The target was the MiAMP1 protein from Actinomycetes, or possibly one domain of it.

Target sequence: MKKFVLTSVFTAAIVAGTAGAAYASQYVAYEGPGFTGRSVVIDRCGVSNIPFNGSYKWYGDGQSGRMYNQPNAEGVAHFTLASNRNAEQRTPVGWKSIFIVC

Starting nanobody, numbered sequentially: EVQLQASGGGFVQPGGSLRLSCAASGATFSDYAMGWFRQAPGKEREFVSAINTGGGTTHYYADSVKGRFTISRDNSKNTVYLQMNSLRAEDTATYYCAWFDRRRPNDEGTYWGQGTQVTVSS

Predicted complex (target, then binder):
């Protein structure tokens, strides 16, 4: 008998060698609007590029996320996702990278 | 407060084309997302298309309109367009445009325009 406890999520490529992630703040990027299509989870400290921008969910659990219009966290952060609050955006709004603060 | 003016609806035969426009005013634009939704009588509102400008332009389409509809924008006029080709009777609906503030997640749409009617019939 197989039980699925968690929703299946396809993982983006993550650079090996990330030092212990004690917190579980997560940015889940979806291909399509309304949280549809393929998805990736971003939960590493520091900069990550966001490969899908159809919709997203943020689960704030100890770490904040700074949002950028350019890849590689170039330019200025335009918005900050809170370290202790969830958020979601059902429509394409086009963040290109995130900096998760540890 | 953002105000949205949608226009361009009308009556067209199957296979025909229409171009919808949605002009936004009353907001400072540096980044935005705008989209089109439609609602036929007795049905729920459904997503049609969206365009955003944050970090480049991304276009998005519902599966039912891919290949037939094209969304575009003119930032100098704060206006988005929906070119609708190869129209079918099932595209008959009131079409709404919406504007989304990227810094207000959890909102479904920050501002909504009045609808414009599209009717596709022989």
């Amino acid at each position: 008998m197989k039980k699925f406890v968690l929703t299946s999520v396809f993982t983006a490529a993550i650079v090996a060698g990330t030092a212990g992630a004690a917190y579980a703040s997560q940015y889940v990027a979806y291909e399509g609007p309304g949280f549809t299509g393929r998805s990736v989870v971003i939960d590493r400290c520091g900069v990550s590029n966001i490969p899908f921008n159809g919709s997203y969910k943020w689960y704030g659990d100890g770490q904040s996320g700074r949002m950028y219009n350019q890849p590689n966290a170039e330019g200025v952060a335009h918005f900050t996702l809170a370290s202790n609050r969830n958020a979601e955006q059902r429509t394409p709004v086009g963040w290109k990278s995130i900096f998760i603060v540890c | 407060e953002v105000q949205l003016q949608a226009s361009g609806g009308g009556f067209v035969q199957p296979g025909g084309s229409l171009r919808l426009s949605c002009a936004a005013s009353g907001a400072t634009f540096s980044d935005y997302a705008m989209g089109w939704f439609r609602q036929a009588p007795g049905k729920e509102r459904e997503f049609v298309s969206a365009i955003n400008t944050g970090g480049g332009t991304t276009h998005y389409y519902a599966d039912s309109v891919k290949g037939r509809f094209t969304i575009s924008r003119d930032n100098s006029k704060n206006t988005v367009y929906l070119q609708m080709n190869s129209l079918r009777a099932e595209d008959t609906a009131t079409y709404y445009c919406a504007w989304f503030d990227r810094r207000r997640p959890n909102d479904e749409g920050t501002y909504w325009g009045q609808g414009t009617q599209v009717t596709v019939s022989s």

All structures and outcomes here were computed, and none was measured in a laboratory.

## Trial 1: N106S

N106S was predicted to be strongly damaging, so the starting design remained the incumbent. In the binder's CDR3, Asn106 had hydrogen-bonded to the backbone of target Glu88 through both its main chain and its side chain. The variant had no reliable pose, perhaps because serine was too short to replace the amide.

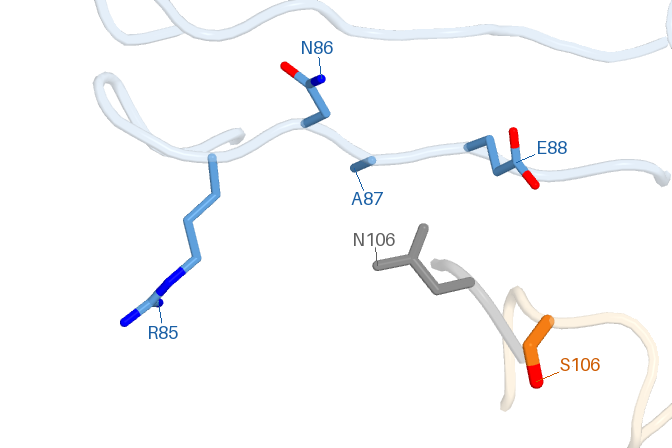
N106S near target Asn86, Ala87 and Glu88, with the old side chain gray, the new one orange and target residues blue. The close-ups each come from a single predicted structure, whose polar contacts are dashed; the description keeps to bonds found in a majority of the models.

## Trial 2: R104Q and P105I

Together, R104Q and P105I were predicted to be neutral, and neither was kept. In CDR3, Gln104 only grazed the target, as arginine had. Ile105 lay against target Phe79 and Ala87 just as proline had, suggesting that either nonpolar side chain could cover this patch.

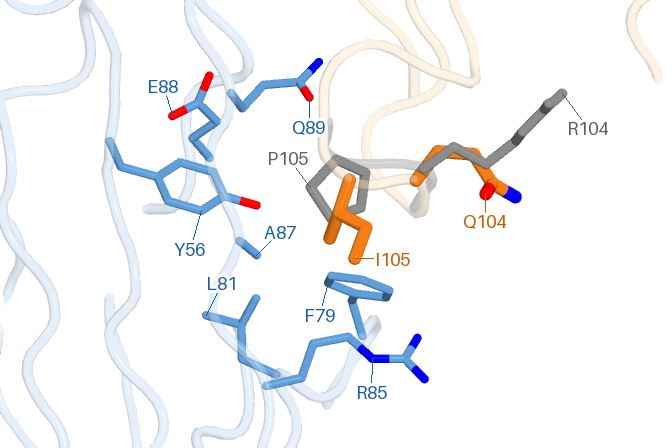
R104Q and P105I near target Tyr56, Phe79, Ala87 and Gln89.

## Trial 3: R102P and R103S

The pair R102P and R103S was predicted to be advantageous and gave a new incumbent. In CDR3, Arg102 had hydrogen-bonded to target Asn69 and the Val93 backbone. Proline gave up those bonds but nestled against His78, Val93 and Trp95, a surface suited to a compact nonpolar ring. Ser103 retained arginine's contact with target Phe79.

Elsewhere, binder Ala33 and Tyr60 gained contacts with target Pro92 and Gly54, respectively, and binder Thr53 hydrogen-bonded to target Lys96. This trial could not divide the credit between the edits.

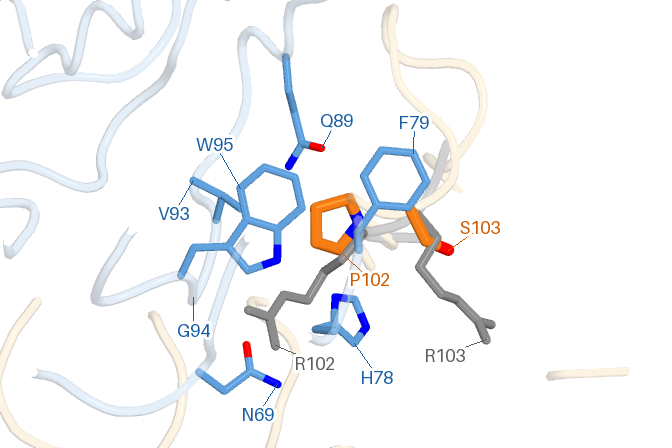
R102P and R103S near target Asn69, His78, Phe79, Val93 and Trp95.

## Trial 4: N106S

On the new incumbent, N106S was predicted to be highly deleterious. The bonds to target Glu88 gave way to a backbone hydrogen bond with Gln89, and the binder shifted. New contacts formed, but binder Ala33, Thr53 and Pro102 parted from target Pro92, Lys96 and His78, respectively. Asparagine seemed to hold the loop in register.

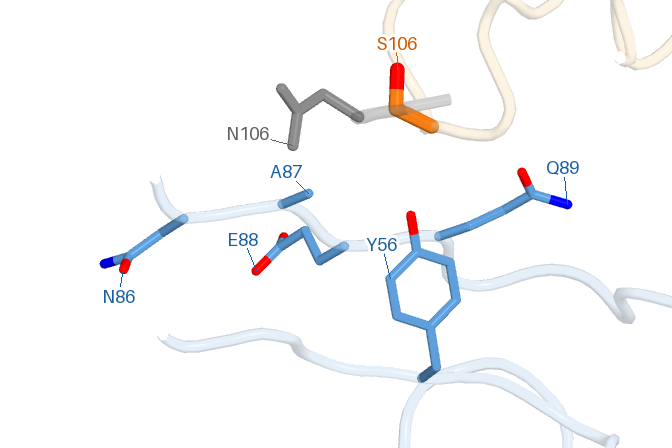
N106S near target Tyr56, Glu88 and Gln89.

## Trial 5: D107N

The predicted effect of D107N was strongly negative. Asp107, in CDR3, had formed a salt bridge with target Arg90 while lying near the like-charged Glu88. Asparagine kept the packing and the hydrogen bond to Arg90's backbone but lost the salt bridge, and binder Phe100 left target Pro92. The attraction apparently mattered more than the nearby repulsion.

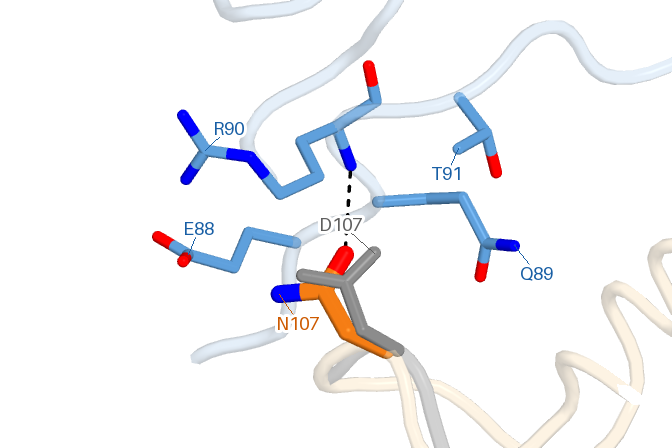
D107N near target Glu88 and Arg90.

## Trial 6: T57V and N106S

With T57V and N106S, the design was predicted to bind much more weakly. Neither threonine nor valine at CDR2 position 57 made lasting target contact. Ser106 again traded target Glu88 for Gln89, and the pose shifted, drawing binder Ala33 and Phe100 off target Pro92. N106S alone could account for the decline.

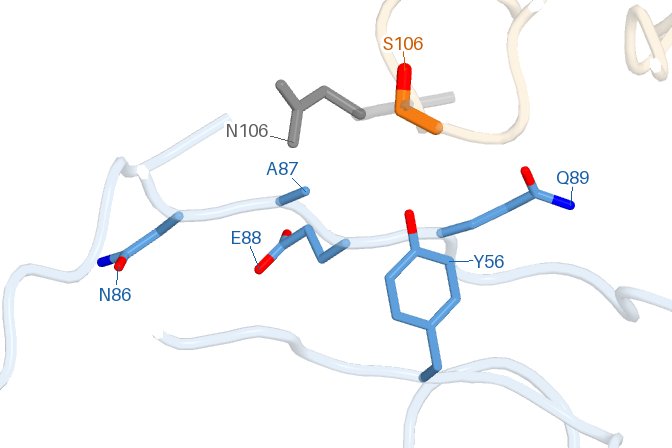
N106S near target Tyr56, Glu88 and Gln89.

## Trial 7: A33V

A33V was predicted to be severely damaging. The methyl group of Ala33, in CDR1, had rested on target Pro92, whereas the valine variant could not be placed with confidence. A branched side chain probably needed more room than this spot offered.

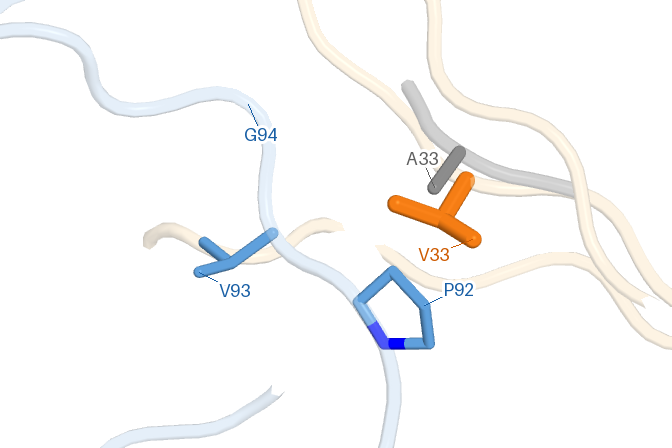
A33V, laid onto the earlier design's pose, near target Pro92, Val93 and Gly94.

## Trial 8: F29L and F100W

Combining F29L and F100W had a large negative predicted effect. Phe29, in CDR1, had made no persistent target contact, while Phe100, in CDR3, had covered target Thr91 and Pro92. No dependable pose emerged. Tryptophan's larger ring may have crowded the interface, although this trial did not separate the edits.

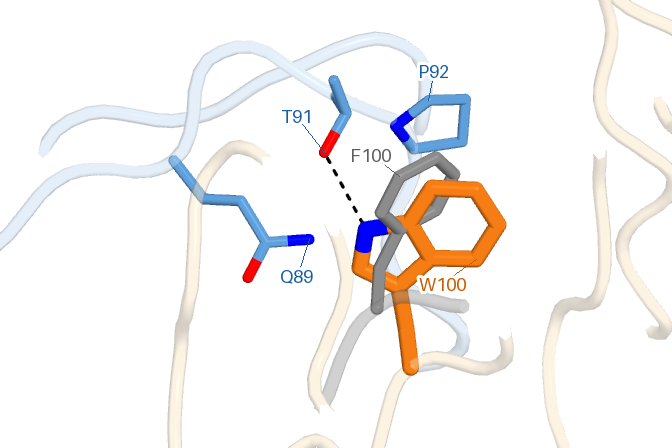
F100W near target Gln89, Thr91 and Pro92.

## Trial 9: F29L and N106S

F29L with N106S was predicted to be strongly deleterious. The variant lacked the asparagine that had bonded to target Glu88, and its placement was uncertain. Because N106S had been harmful by itself, this revealed little about Leu29.

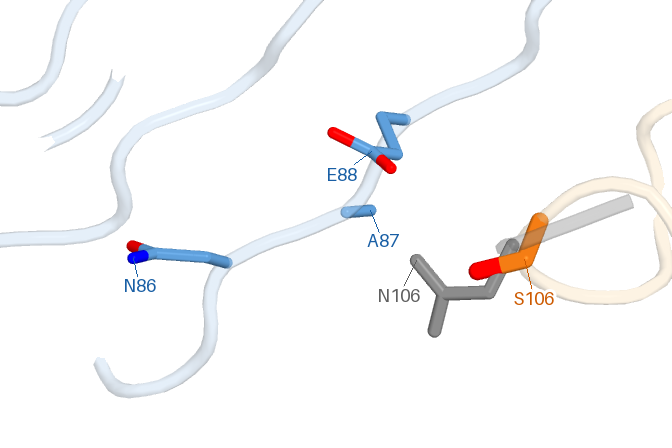
N106S near target Asn86, Ala87 and Glu88.

## Trial 10: A50P

The A50P variant was predicted to bind far more weakly. Ala50, in CDR2, had also touched target Pro92, but proline left no credible pose. Proline restricts the backbone and lacks an amide hydrogen, so it may have distorted the binder strand supporting this contact.

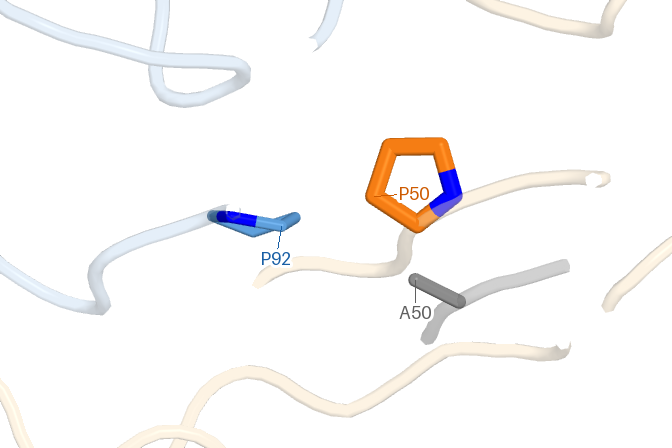
A50P near target Pro92.

## Trial 11: N52Y

N52Y was predicted to be damaging. Asn52, in CDR2, had hydrogen-bonded to the backbone of target Val93. Tyrosine instead lay against target Pro33 in a different binding pose, suggesting that the bulky ring could not take over the small amide's role.

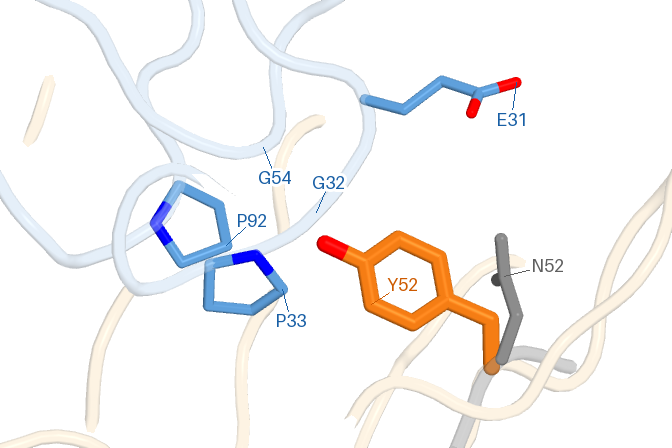
N52Y, with the old binder laid onto the new pose, near target Pro33, Gly54 and Pro92.

## Trial 12: S103R

The reversion S103R was predicted to be highly deleterious. Ser103 had touched target Phe79, and restoring arginine left no trustworthy pose. Arginine had made that same contact in the starting design, so the preference for serine might have depended on the neighbouring Pro102.

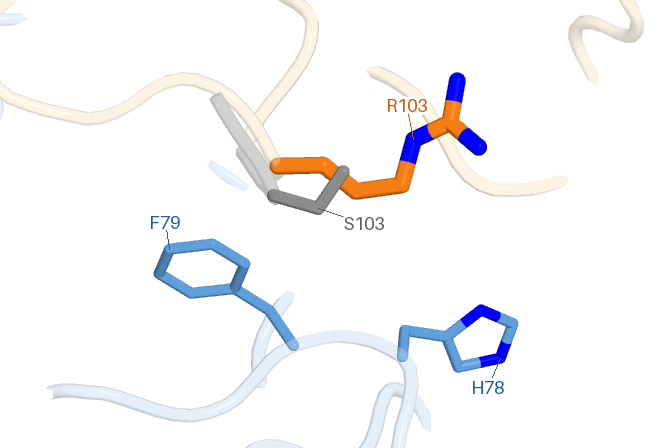
S103R near target His78 and Phe79.

## Trial 13: A33Q

For A33Q, the predicted effect was strongly negative. Alanine's contact with target Pro92 gave way to an unresolved pose. Long, polar glutamine had fared as poorly as branched, nonpolar valine, which pointed to size as the likely constraint.

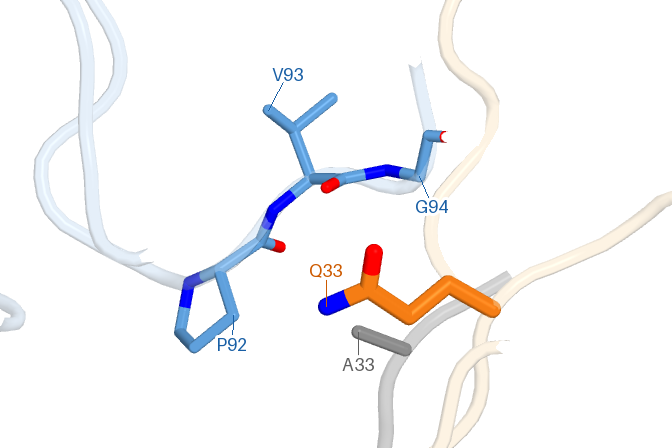
A33Q near target Pro92, Val93 and Gly94.

## Trial 14: N52D

N52D was predicted to be very damaging, and the variant had no reliable placement. Aspartate resembles asparagine in shape but cannot normally donate a side-chain hydrogen bond. Since tyrosine had also scored poorly, the backbone of target Val93 seemed to call for a short donor.

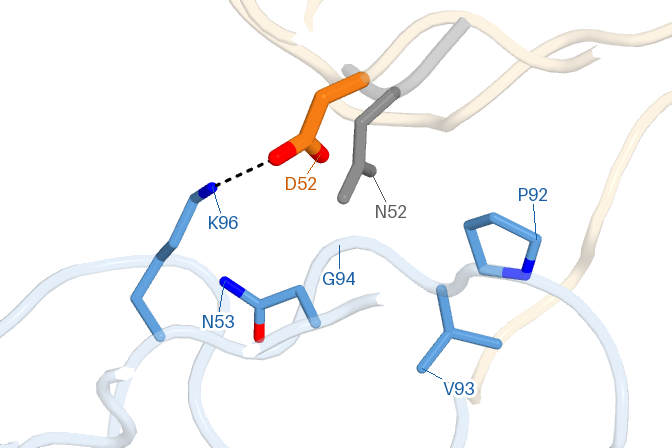
N52D near target Pro92, Val93 and Gly94.

## Trial 15: S103R and N106S

With S103R and N106S together, the design was predicted to bind much more weakly. The edits altered CDR3's contacts with target Phe79 and Glu88, and no convincing pose remained. Each had been deleterious alone, and neither rescued the other.

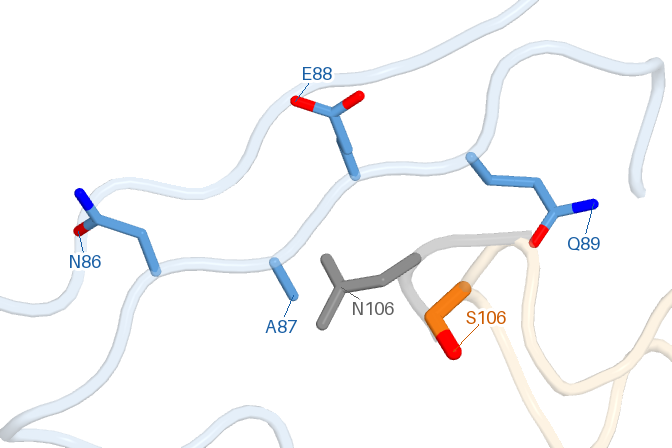
N106S near target Ala87, Glu88 and Gln89.

## Trial 16: F29L

Alone, F29L was predicted to be strongly beneficial, and the variant became the incumbent. Neither phenylalanine nor leucine made steady target contact, so the contacts did not explain the gain. Leucine may have helped CDR1 settle into a suitable shape. The result also implicated F100W and N106S in the losses of trials 8 and 9.

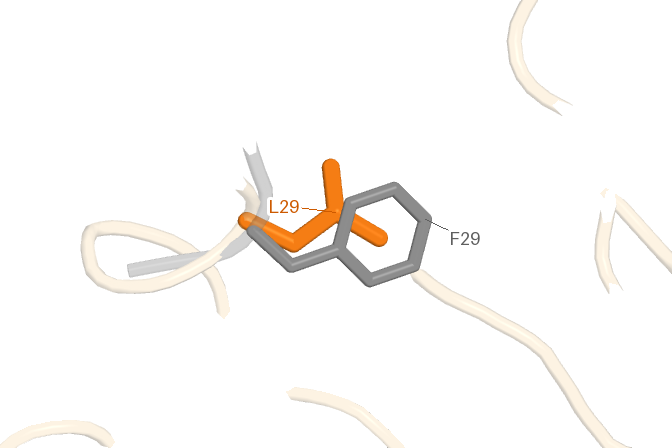
F29L, with no target residue close enough to be drawn.

## Trial 17: D31N and D107G

D31N with D107G was predicted to be severely deleterious, and neither was kept. Asp31, in CDR1, had only brushed target Asn69 and Gly94. Asp107 had packed against target Gln89 and Arg90 and supplied the salt bridge, which glycine could not form. The pose became uncertain. D107G was the likelier cause, given trial 5, but was not tested alone.

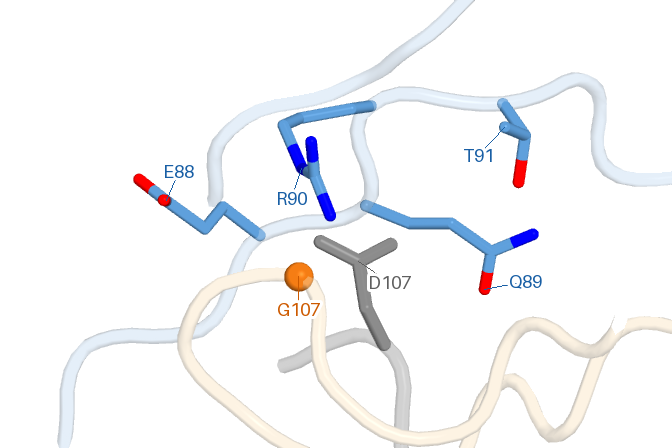
D107G near target Glu88, Gln89 and Arg90.

## The final design

The best design came from trial 16 and carried F29L, R102P and R103S. It was predicted to bind much more tightly than the starting nanobody, with a confidently modelled interface.

Final sequence: EVQLQASGGGFVQPGGSLRLSCAASGATLSDYAMGWFRQAPGKEREFVSAINTGGGTTHYYADSVKGRFTISRDNSKNTVYLQMNSLRAEDTATYYCAWFDPSRPNDEGTYWGQGTQVTVSS

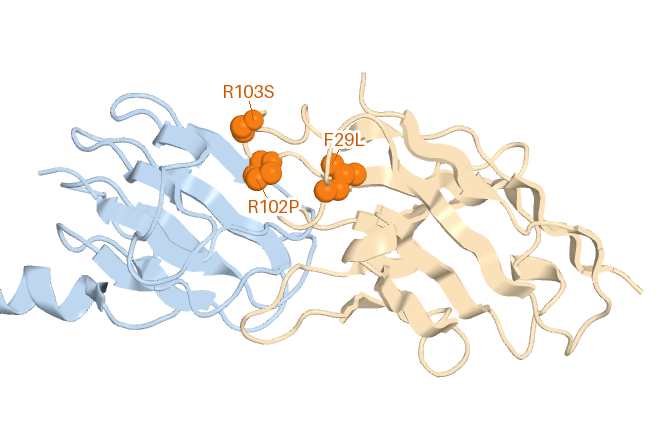
The final complex, with the target pale blue, the binder pale orange and side chains that differ from the start as orange spheres.

## What the target wants

The predictions favored close packing around target Thr91 and Pro92, with alanine at binder positions 33 and 50 and phenylalanine at 100. Framework Phe47 and Tyr60 added aromatic contacts with target Pro33, though neither was varied. Against target His78, Phe79, Val93 and Trp95, the compact pair Pro102 and Ser103 was preferred, while position 105 appeared to accept proline or isoleucine.

The favored polar anchors were the amides of binder Asn52 and Asn106, facing the target backbone at Val93 and Glu88, and the negative charge of Asp107, facing target Arg90. Away from the contacts, leucine was preferred to phenylalanine at binder position 29.

The predictions argued against enlarging Ala33, placing proline at 50, restoring Arg103 beside Pro102, replacing either anchoring asparagine, removing the charge at 107 and, probably, enlarging Phe100.